# Shaping a nanobody against a DUF2312 protein

A proline sits in a short loop between two helices of the target, a DUF2312 domain-containing protein from Hyphomicrobiales. The binder is a nanobody facing that loop and its flanking helices. All structures are computed, and the effect of each replacement is inferred from the modelled interface rather than measured.

Target: MDKTTLLTLFTEARRRAEAGDLDIMAQYEIIRELEKQGLPSEKARAILARLIEAQDIDLAEMERLLDVMDQG

Starting nanobody, the first lead: QVQLQESGGGLVQPGGSLRLSCAASGFTDSILYMGWFRQAPGKEREFVAASLLSSGSTNYADSVKGRFTISTDNAKNTVYLQMNSLNSGDTAVYYCAAFVVGLGSGGGELLELYWGQGTQVTVSS

Structure prediction before any mutation:
């Protein structure tokens, strides 16, 4: 895989990871509000768990692509 | 893609009553909670009441317990706030709020908060 393709894939994974981090932060604020008001938060916390799992996938992809680019 | 329209505000004497309505339209199948917040001039927006639409479970701010009642008509995607024993501390713009499942920037589902335009409640002394 050429360097241009590797850089494109890394940039895409980084963009997704950054977007995912913002989504996680926003979801945490919603959960805080629900729990502060005594509202059920189980659905919101399930959503947060899925966002964290997706974030972990993107971060692992970034790490994998860095390893591939280092091998050279 | 969810629009919220409040109605029922107005001018009322202390001790009086008002009933607010909020109709949701658009992509309403994803609404989990509907509720009410309020904001008096120069103050932060504060929670009033909310309902989980699937169960009808409700919660209220301490300042309105026993005086306000939230209810829903799920067939119409409408939430109501019955406000009794009103006093000057209840004067505010009342905002309908909906907690809706949407898509985040990363493409996964997340919960979003939508607001109506507000309806004025004024309790004259």
């Amino acid at each position: 895989m050429d360097k241009t393709t590797l850089l494109t894939l890394f940039t895409e994974a980084r963009r997704r990871a950054e977007a995912g981090d913002l989504d996680i932060m926003a979801q945490y604020e919603i959960i805080r509000e629900l729990e502060k008001q005594g509202l059920p938060s189980e659905k919101a916390r399930a959503i947060l768990a899925r966002l964290i799992e997706a974030q972990d996938i993107d971060l692992a992809e970034m790490e994998r692509l860095l390893d591939v680019m280092d091998q050279g | 893609q969810v629009q919220l329209q409040e109605s029922g505000g107005g001018l009322v004497q202390p001790g009086g009553s008002l009933r607010l309505s909020c109709a949701a339209s658009g992509f309403t199948d994803s609404i989990l909670y509907m509720g009410w917040f309020r904001q008096a001039p120069g103050k932060e927006r504060e929670f009033v009441a909310a309902s989980l639409l699937s169960s009808g479970s409700t919660n209220y701010a301490d300042s309105v317990k026993g005086r306000f009642t939230i209810s829903t008509d799920n067939a119409k995607n409408t939430v109501y706030l019955q406000m009794n024993s009103l006093n000057s501390g209840d004067t505010a713009v009342y905002y309908c709020a909906a907690f809706v499942v949407g898509l985040g920037s990363g493409g996964g589902e997340l919960l979003e908060l939508y607001w109506g335009q507000g309806t004025q409640v004024t309790v004259s002394s």

Numbering runs sequentially along each chain rather than following an antibody scheme. Replacements are always in the binder.

## Variant 1

Problem: Do D to F at position 29 and L to Y at position 32 make binding tighter or looser?

Solution: Looser, by prediction. In CDR1, D29 has no steady contact, while L32 rests against target K43. The variant finds no reliable pose, and neither replacement can be singled out.

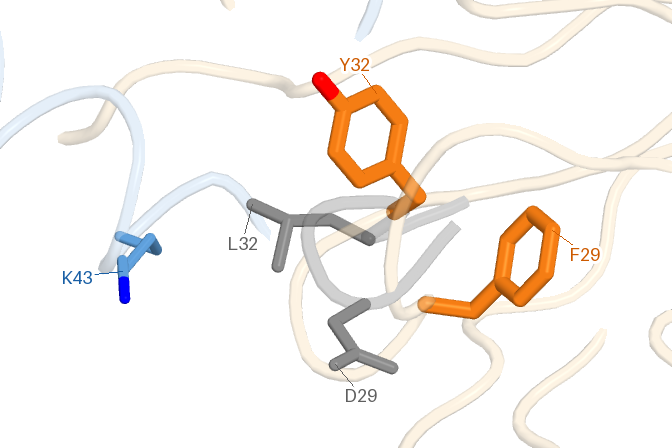
Replacements D29F and L32Y overlaid on the earlier pose with target K43, with old side chains gray, new ones orange and target residues blue. The close-ups each come from a single predicted structure, whose polar contacts are dashed; the description keeps to bonds found in a majority of the models.

## Variant 2

Problem: Does L to R at position 110 improve, impair or maintain binding?

Solution: It is predicted to maintain it. Both side chains lie against target D23 from CDR3, so the opposite charge brings no evident reward. The lead stands.

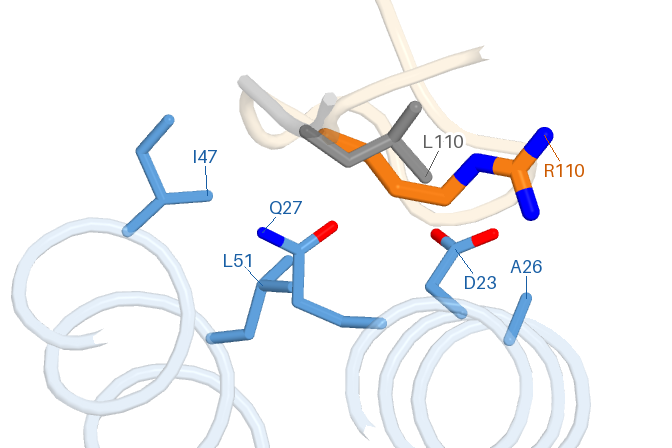
L110R with target D23, A26 and Q27.

## Variant 3

Problem: How would binding shift with Y to I at position 33 and L to F at position 111?

Solution: In the model, it hardly shifts. In CDR1, I33 loses tyrosine's packing on target L34 and P40 and its hydrogen bond to the P40 backbone. In CDR3, F111 extends beyond target I30 to L34, K43, A44 and I47. Gain may offset loss; neither replacement is kept.

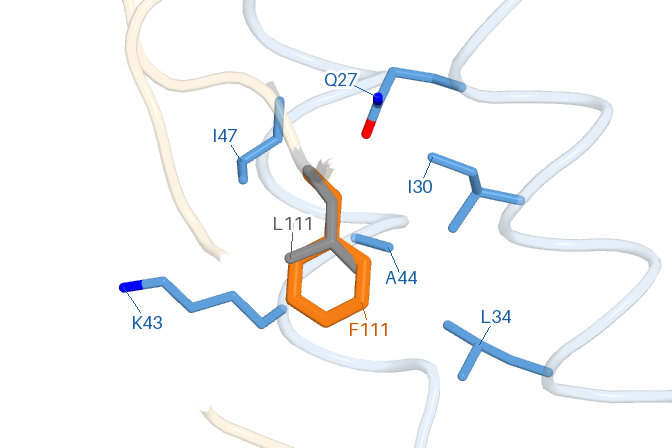
L111F with target I30, L34, K43, A44 and I47.

## Variant 4

Problem: Is F to S at position 99 beneficial, detrimental or neutral?

Solution: Detrimental, as computed. F99 in CDR3 presses against target I30 and L34. Small, polar serine probably cannot cover this hydrophobic patch, and the pose becomes uncertain.

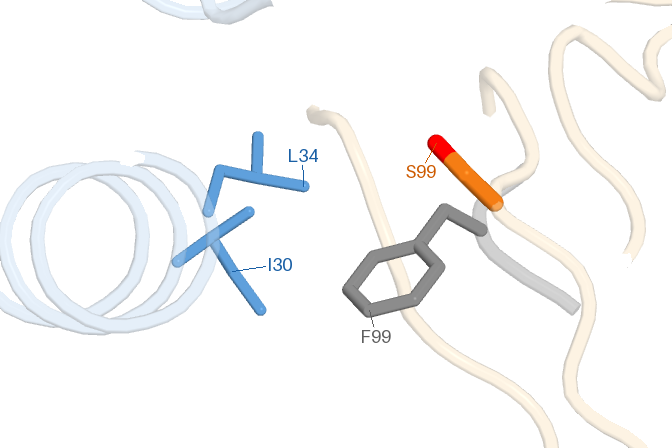
F99S with target I30 and L34.

## Variant 5

Problem: What is the verdict on G to S at position 108?

Solution: No real predicted change. Glycine at this CDR3 position grazes target L51, and serine only brushes L51 and A54. Binder S105 loses its packing on target A19. The lead stands.

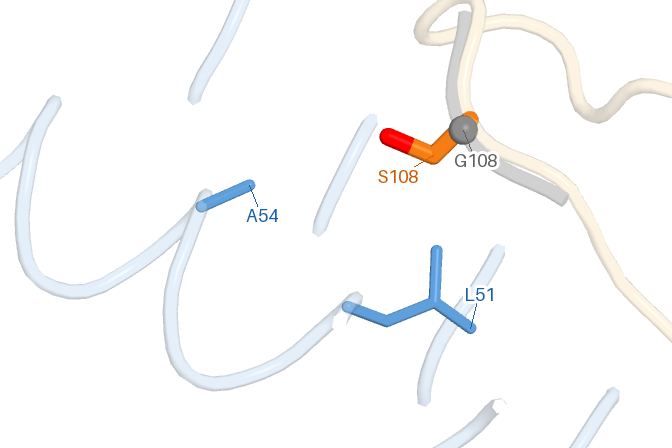
G108S with target L51 and A54.

## Variant 6

Problem: Does Y to Q at position 33 tighten or loosen binding?

Solution: It is expected to loosen it, and no dependable pose emerges. Glutamine can form hydrogen bonds, but probably lacks the nonpolar surface that tyrosine lays against target L34 and P40.

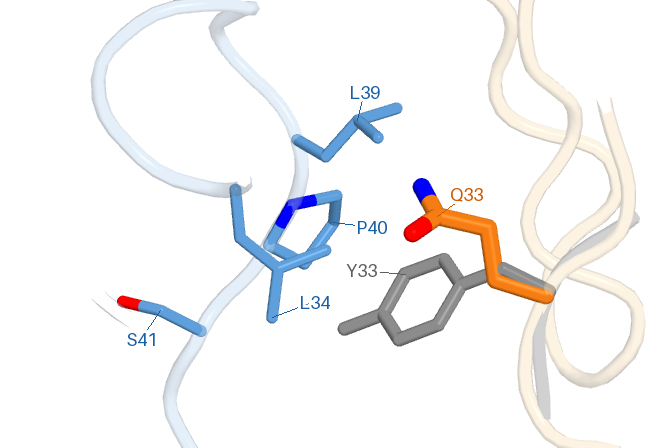
Y33Q overlaid on the earlier pose with target L34, L39 and P40.

## Variant 7

Problem: Do L to Y at position 32 and L to E at position 111 improve, impair or maintain binding?

Solution: The prediction is that they impair it. The leucines pack on target K43 and I30 respectively, and the variant has no settled pose. A charge beside hydrophobic I30 is plausibly costly, though this pair cannot prove it.

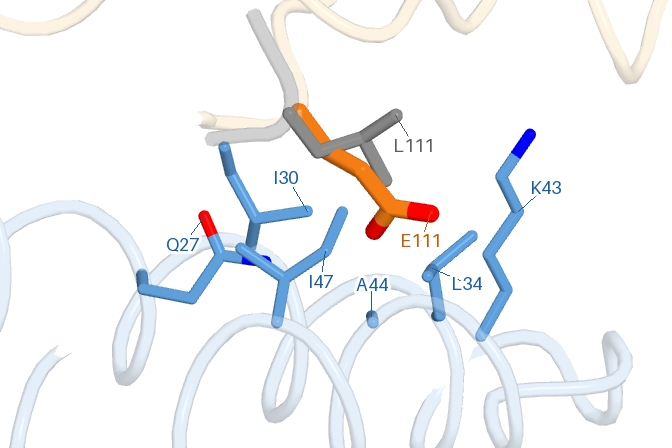
L111E with target Q27, I30 and I47.

## Variant 8

Problem: How would binding shift with L to Y at position 32 alone?

Solution: It strengthens in the model, and this variant becomes the current lead. Tyrosine still packs on target K43, perhaps covering more of lysine's hydrocarbon stem. Binder N59 trades a hydrogen bond to the target Q37 backbone for packing on L39. The setbacks in variants 1 and 7 now point toward F29 and E111, at least alongside Y32.

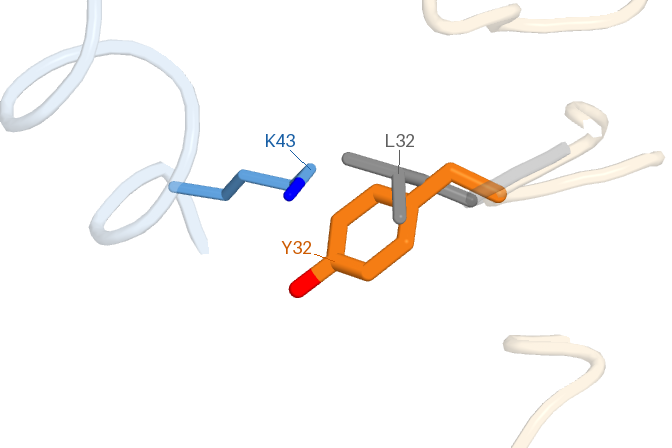
L32Y with target K43.

## Variant 9

Problem: Which label fits A to G at position 50, S to D at 105, L to F at 111 and E to R at 112?

Solution: Strongly detrimental, by prediction, with no reliable pose. Glycine removes the CDR2 methyl group touching target L39, and D105 in CDR3 brings a like charge toward target D23. Either could hurt, but the replacements beside target I30, at 111 and 112, may also contribute.

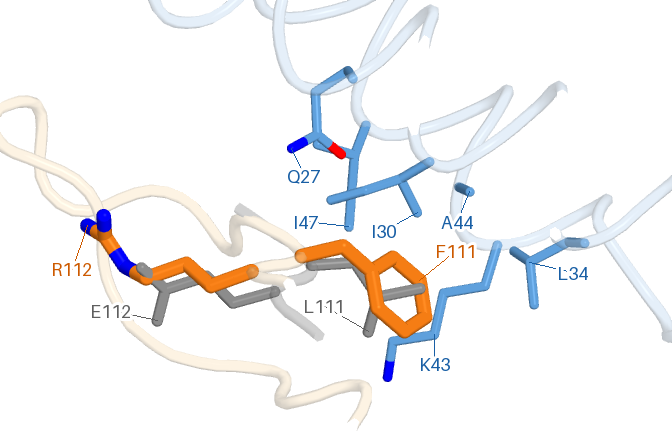
L111F and E112R with target Q27, I30 and I47.

## Variant 10

Problem: What is the verdict on Y to W at position 32 with E to I at position 112?

Solution: Much weaker predicted binding, and an uncertain pose. E112 only skims target I30, whereas Y32 leans on K43. Tryptophan may be too bulky there, but its effect is not isolated.

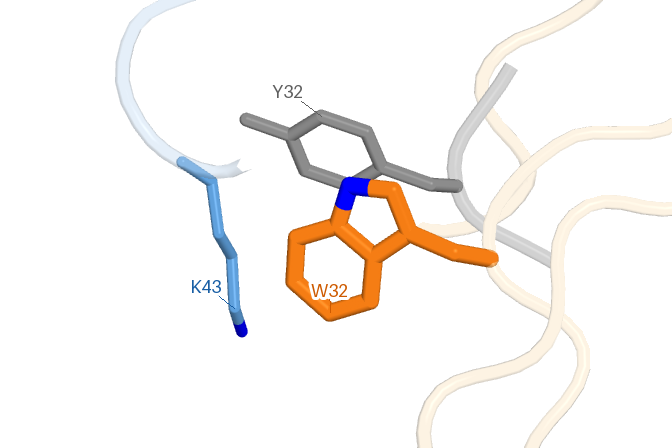
Y32W with target K43.

## Variant 11

Problem: Is binding tighter or looser with S to A at position 105, L to R at 110, L to V at 111 and E to Y at 112?

Solution: Tighter, as modelled, and all four CDR3 replacements join the current lead. A105 and V111 keep their backbone hydrogen bonds to target D23 and Q27 respectively. Packing on Q27 passes from position 110 to V111, while Y112 merely grazes I30. Binder V101 gains target I47, but binder E109 loses its salt bridge to target R50. These contacts do not clearly explain the gain.

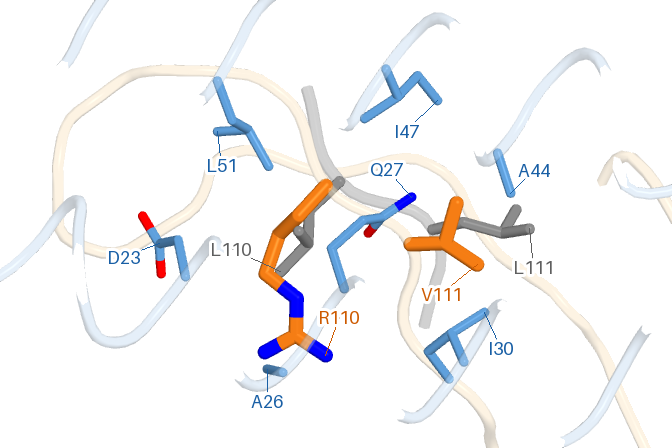
L111V and L110R with target D23, Q27 and I30.

## Variant 12

Problem: Do Y to L at position 32, Y to N at 33, G to D at 104 and L to I at 113 improve, impair or maintain binding?

Solution: They are expected to impair it severely, leaving no trustworthy pose. Both CDR1 rings near target K43 and P40 disappear, aspartate arrives near target D23, and position 113 changes at the fringe of I30. Losing the rings is a plausible cause, given variants 6 and 8.

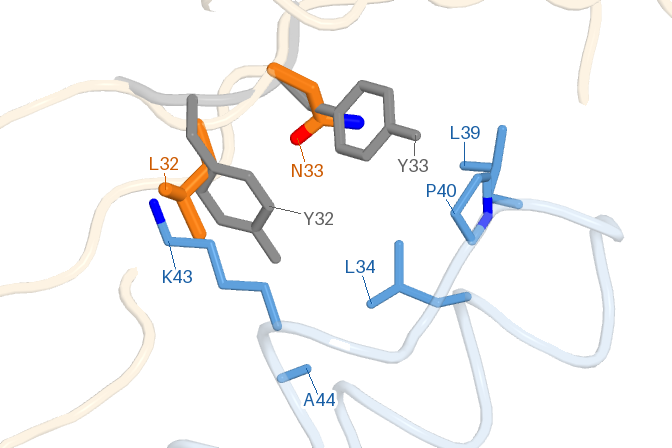
Y32L and Y33N overlaid on the earlier pose with target L34, P40 and K43.

## Variant 13

Problem: How would binding shift with D to F at position 29, Y to P at 32, A to S at 105 and V to L at 111?

Solution: It weakens in the model. F29 makes no steady contact, P32 still meets target K43, and S105 lets go of target A19. L111 exchanges packing on target Q27 for A44 and I47. No single cause stands out.

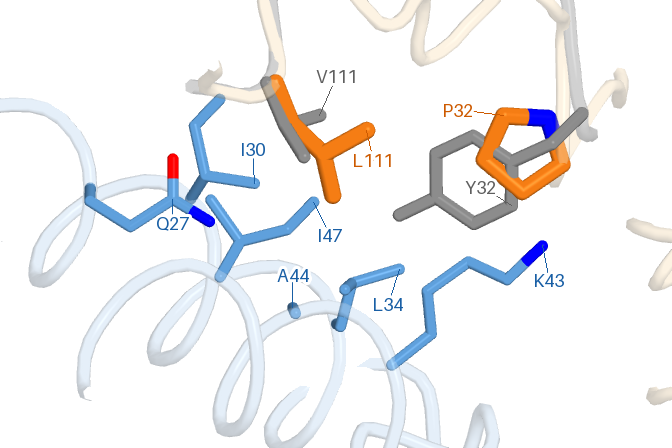
V111L and Y32P with target I30, K43, A44 and I47.

## Variant 14

Problem: Is N to Y at position 59 with G to S at position 108 beneficial, detrimental or neutral?

Solution: Beneficial, by prediction, and both enter the current lead. In CDR2, Y59 covers target P40 as well as L39. Binder Y32 gains packing on target L34 and A44, plus a hydrogen bond to the A44 backbone. S108 remains peripheral and was neutral in variant 5, suggesting that Y59 matters more.

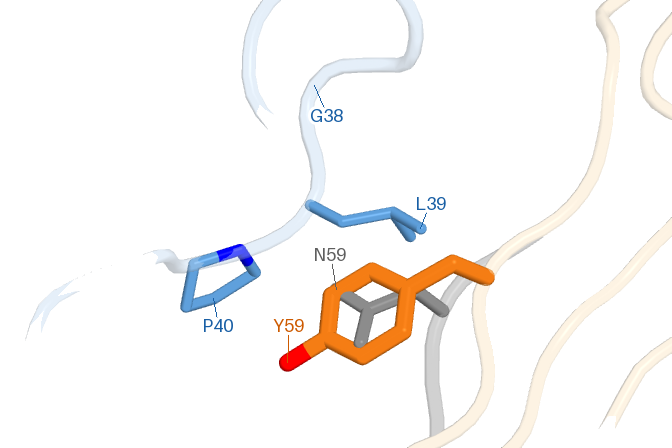
N59Y with target G38, L39 and P40.

## Variant 15

Problem: What is the verdict on Y to H at position 32?

Solution: Far weaker predicted binding. Histidine keeps target K43 but loses packing on L34 and A44 and hydrogen bonds to the P40 and A44 backbones. It probably lacks the reach of tyrosine's ring and hydroxyl.

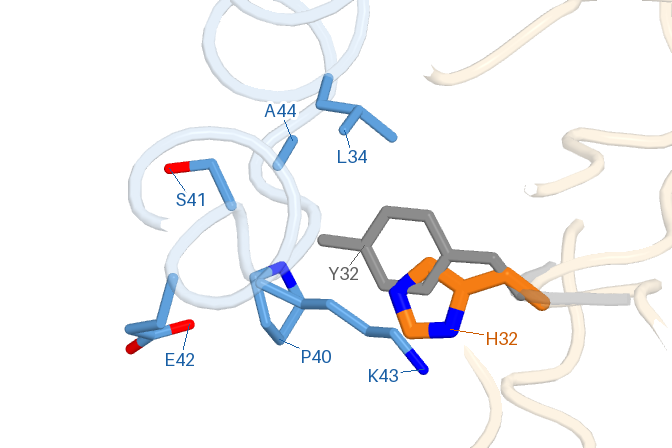
Y32H with target L34, P40, K43 and A44.

## Variant 16

Problem: Is binding tighter or looser with T to N at position 58, A to S at 105, S to G at 108 and V to F at 111?

Solution: Much looser, as computed. Position 58 in CDR2 makes no steady contact, 105 keeps its bond to target D23, and 108 stays marginal. F111 reaches target K43, A44 and I47, while binder Y32 loses L34 and A44. The rings may compete for space, though no replacement is isolated.

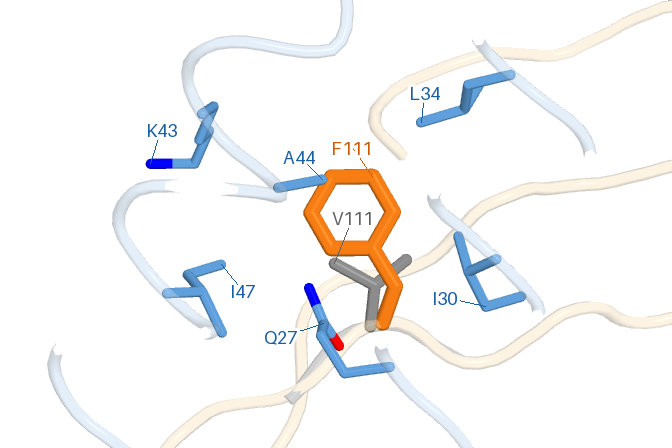
V111F with target I30, K43, A44 and I47.

## What this target wants

Variant 14 is the best overall, with a confident modelled interface and far better predicted binding than the start.

Final nanobody: QVQLQESGGGLVQPGGSLRLSCAASGFTDSIYYMGWFRQAPGKEREFVAASLLSSGSTYYADSVKGRFTISTDNAKNTVYLQMNSLNSGDTAVYYCAAFVVGLGAGGSERVYLYWGQGTQVTVSS

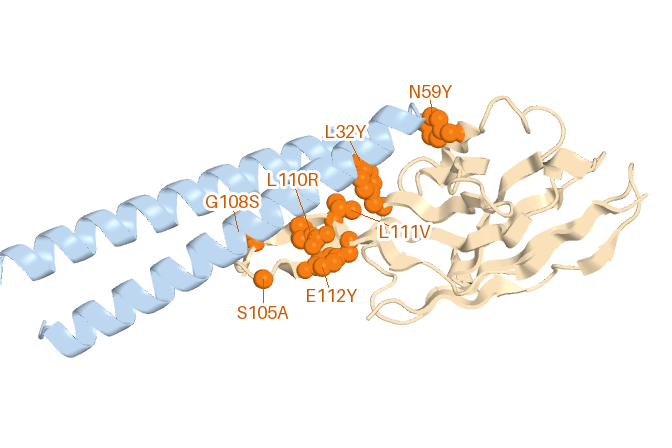
The final complex, with the target pale blue, the binder pale orange and side chains differing from the start as orange spheres.

The predictions favor aromatic side chains over the target's hydrophobic patch and proline loop. Binder Y32 fits against target L34, K43 and A44 while bonding to backbone. Binder Y33, Y59 and framework F47 surround target L39, and binder F99 covers target I30 and L34.

In CDR3, they favor backbone hydrogen bonds from positions 105 and 106 to target D23 and from 111 to target Q27. A modest hydrophobic side chain such as valine suits 111, while 108 and 110 appear more tolerant.

They disfavor histidine at 32, glutamine at 33 and serine at 99. With less certainty, they also argue against phenylalanine at 29, acidic residues near target D23 or I30, and a large ring at 111 alongside Y32.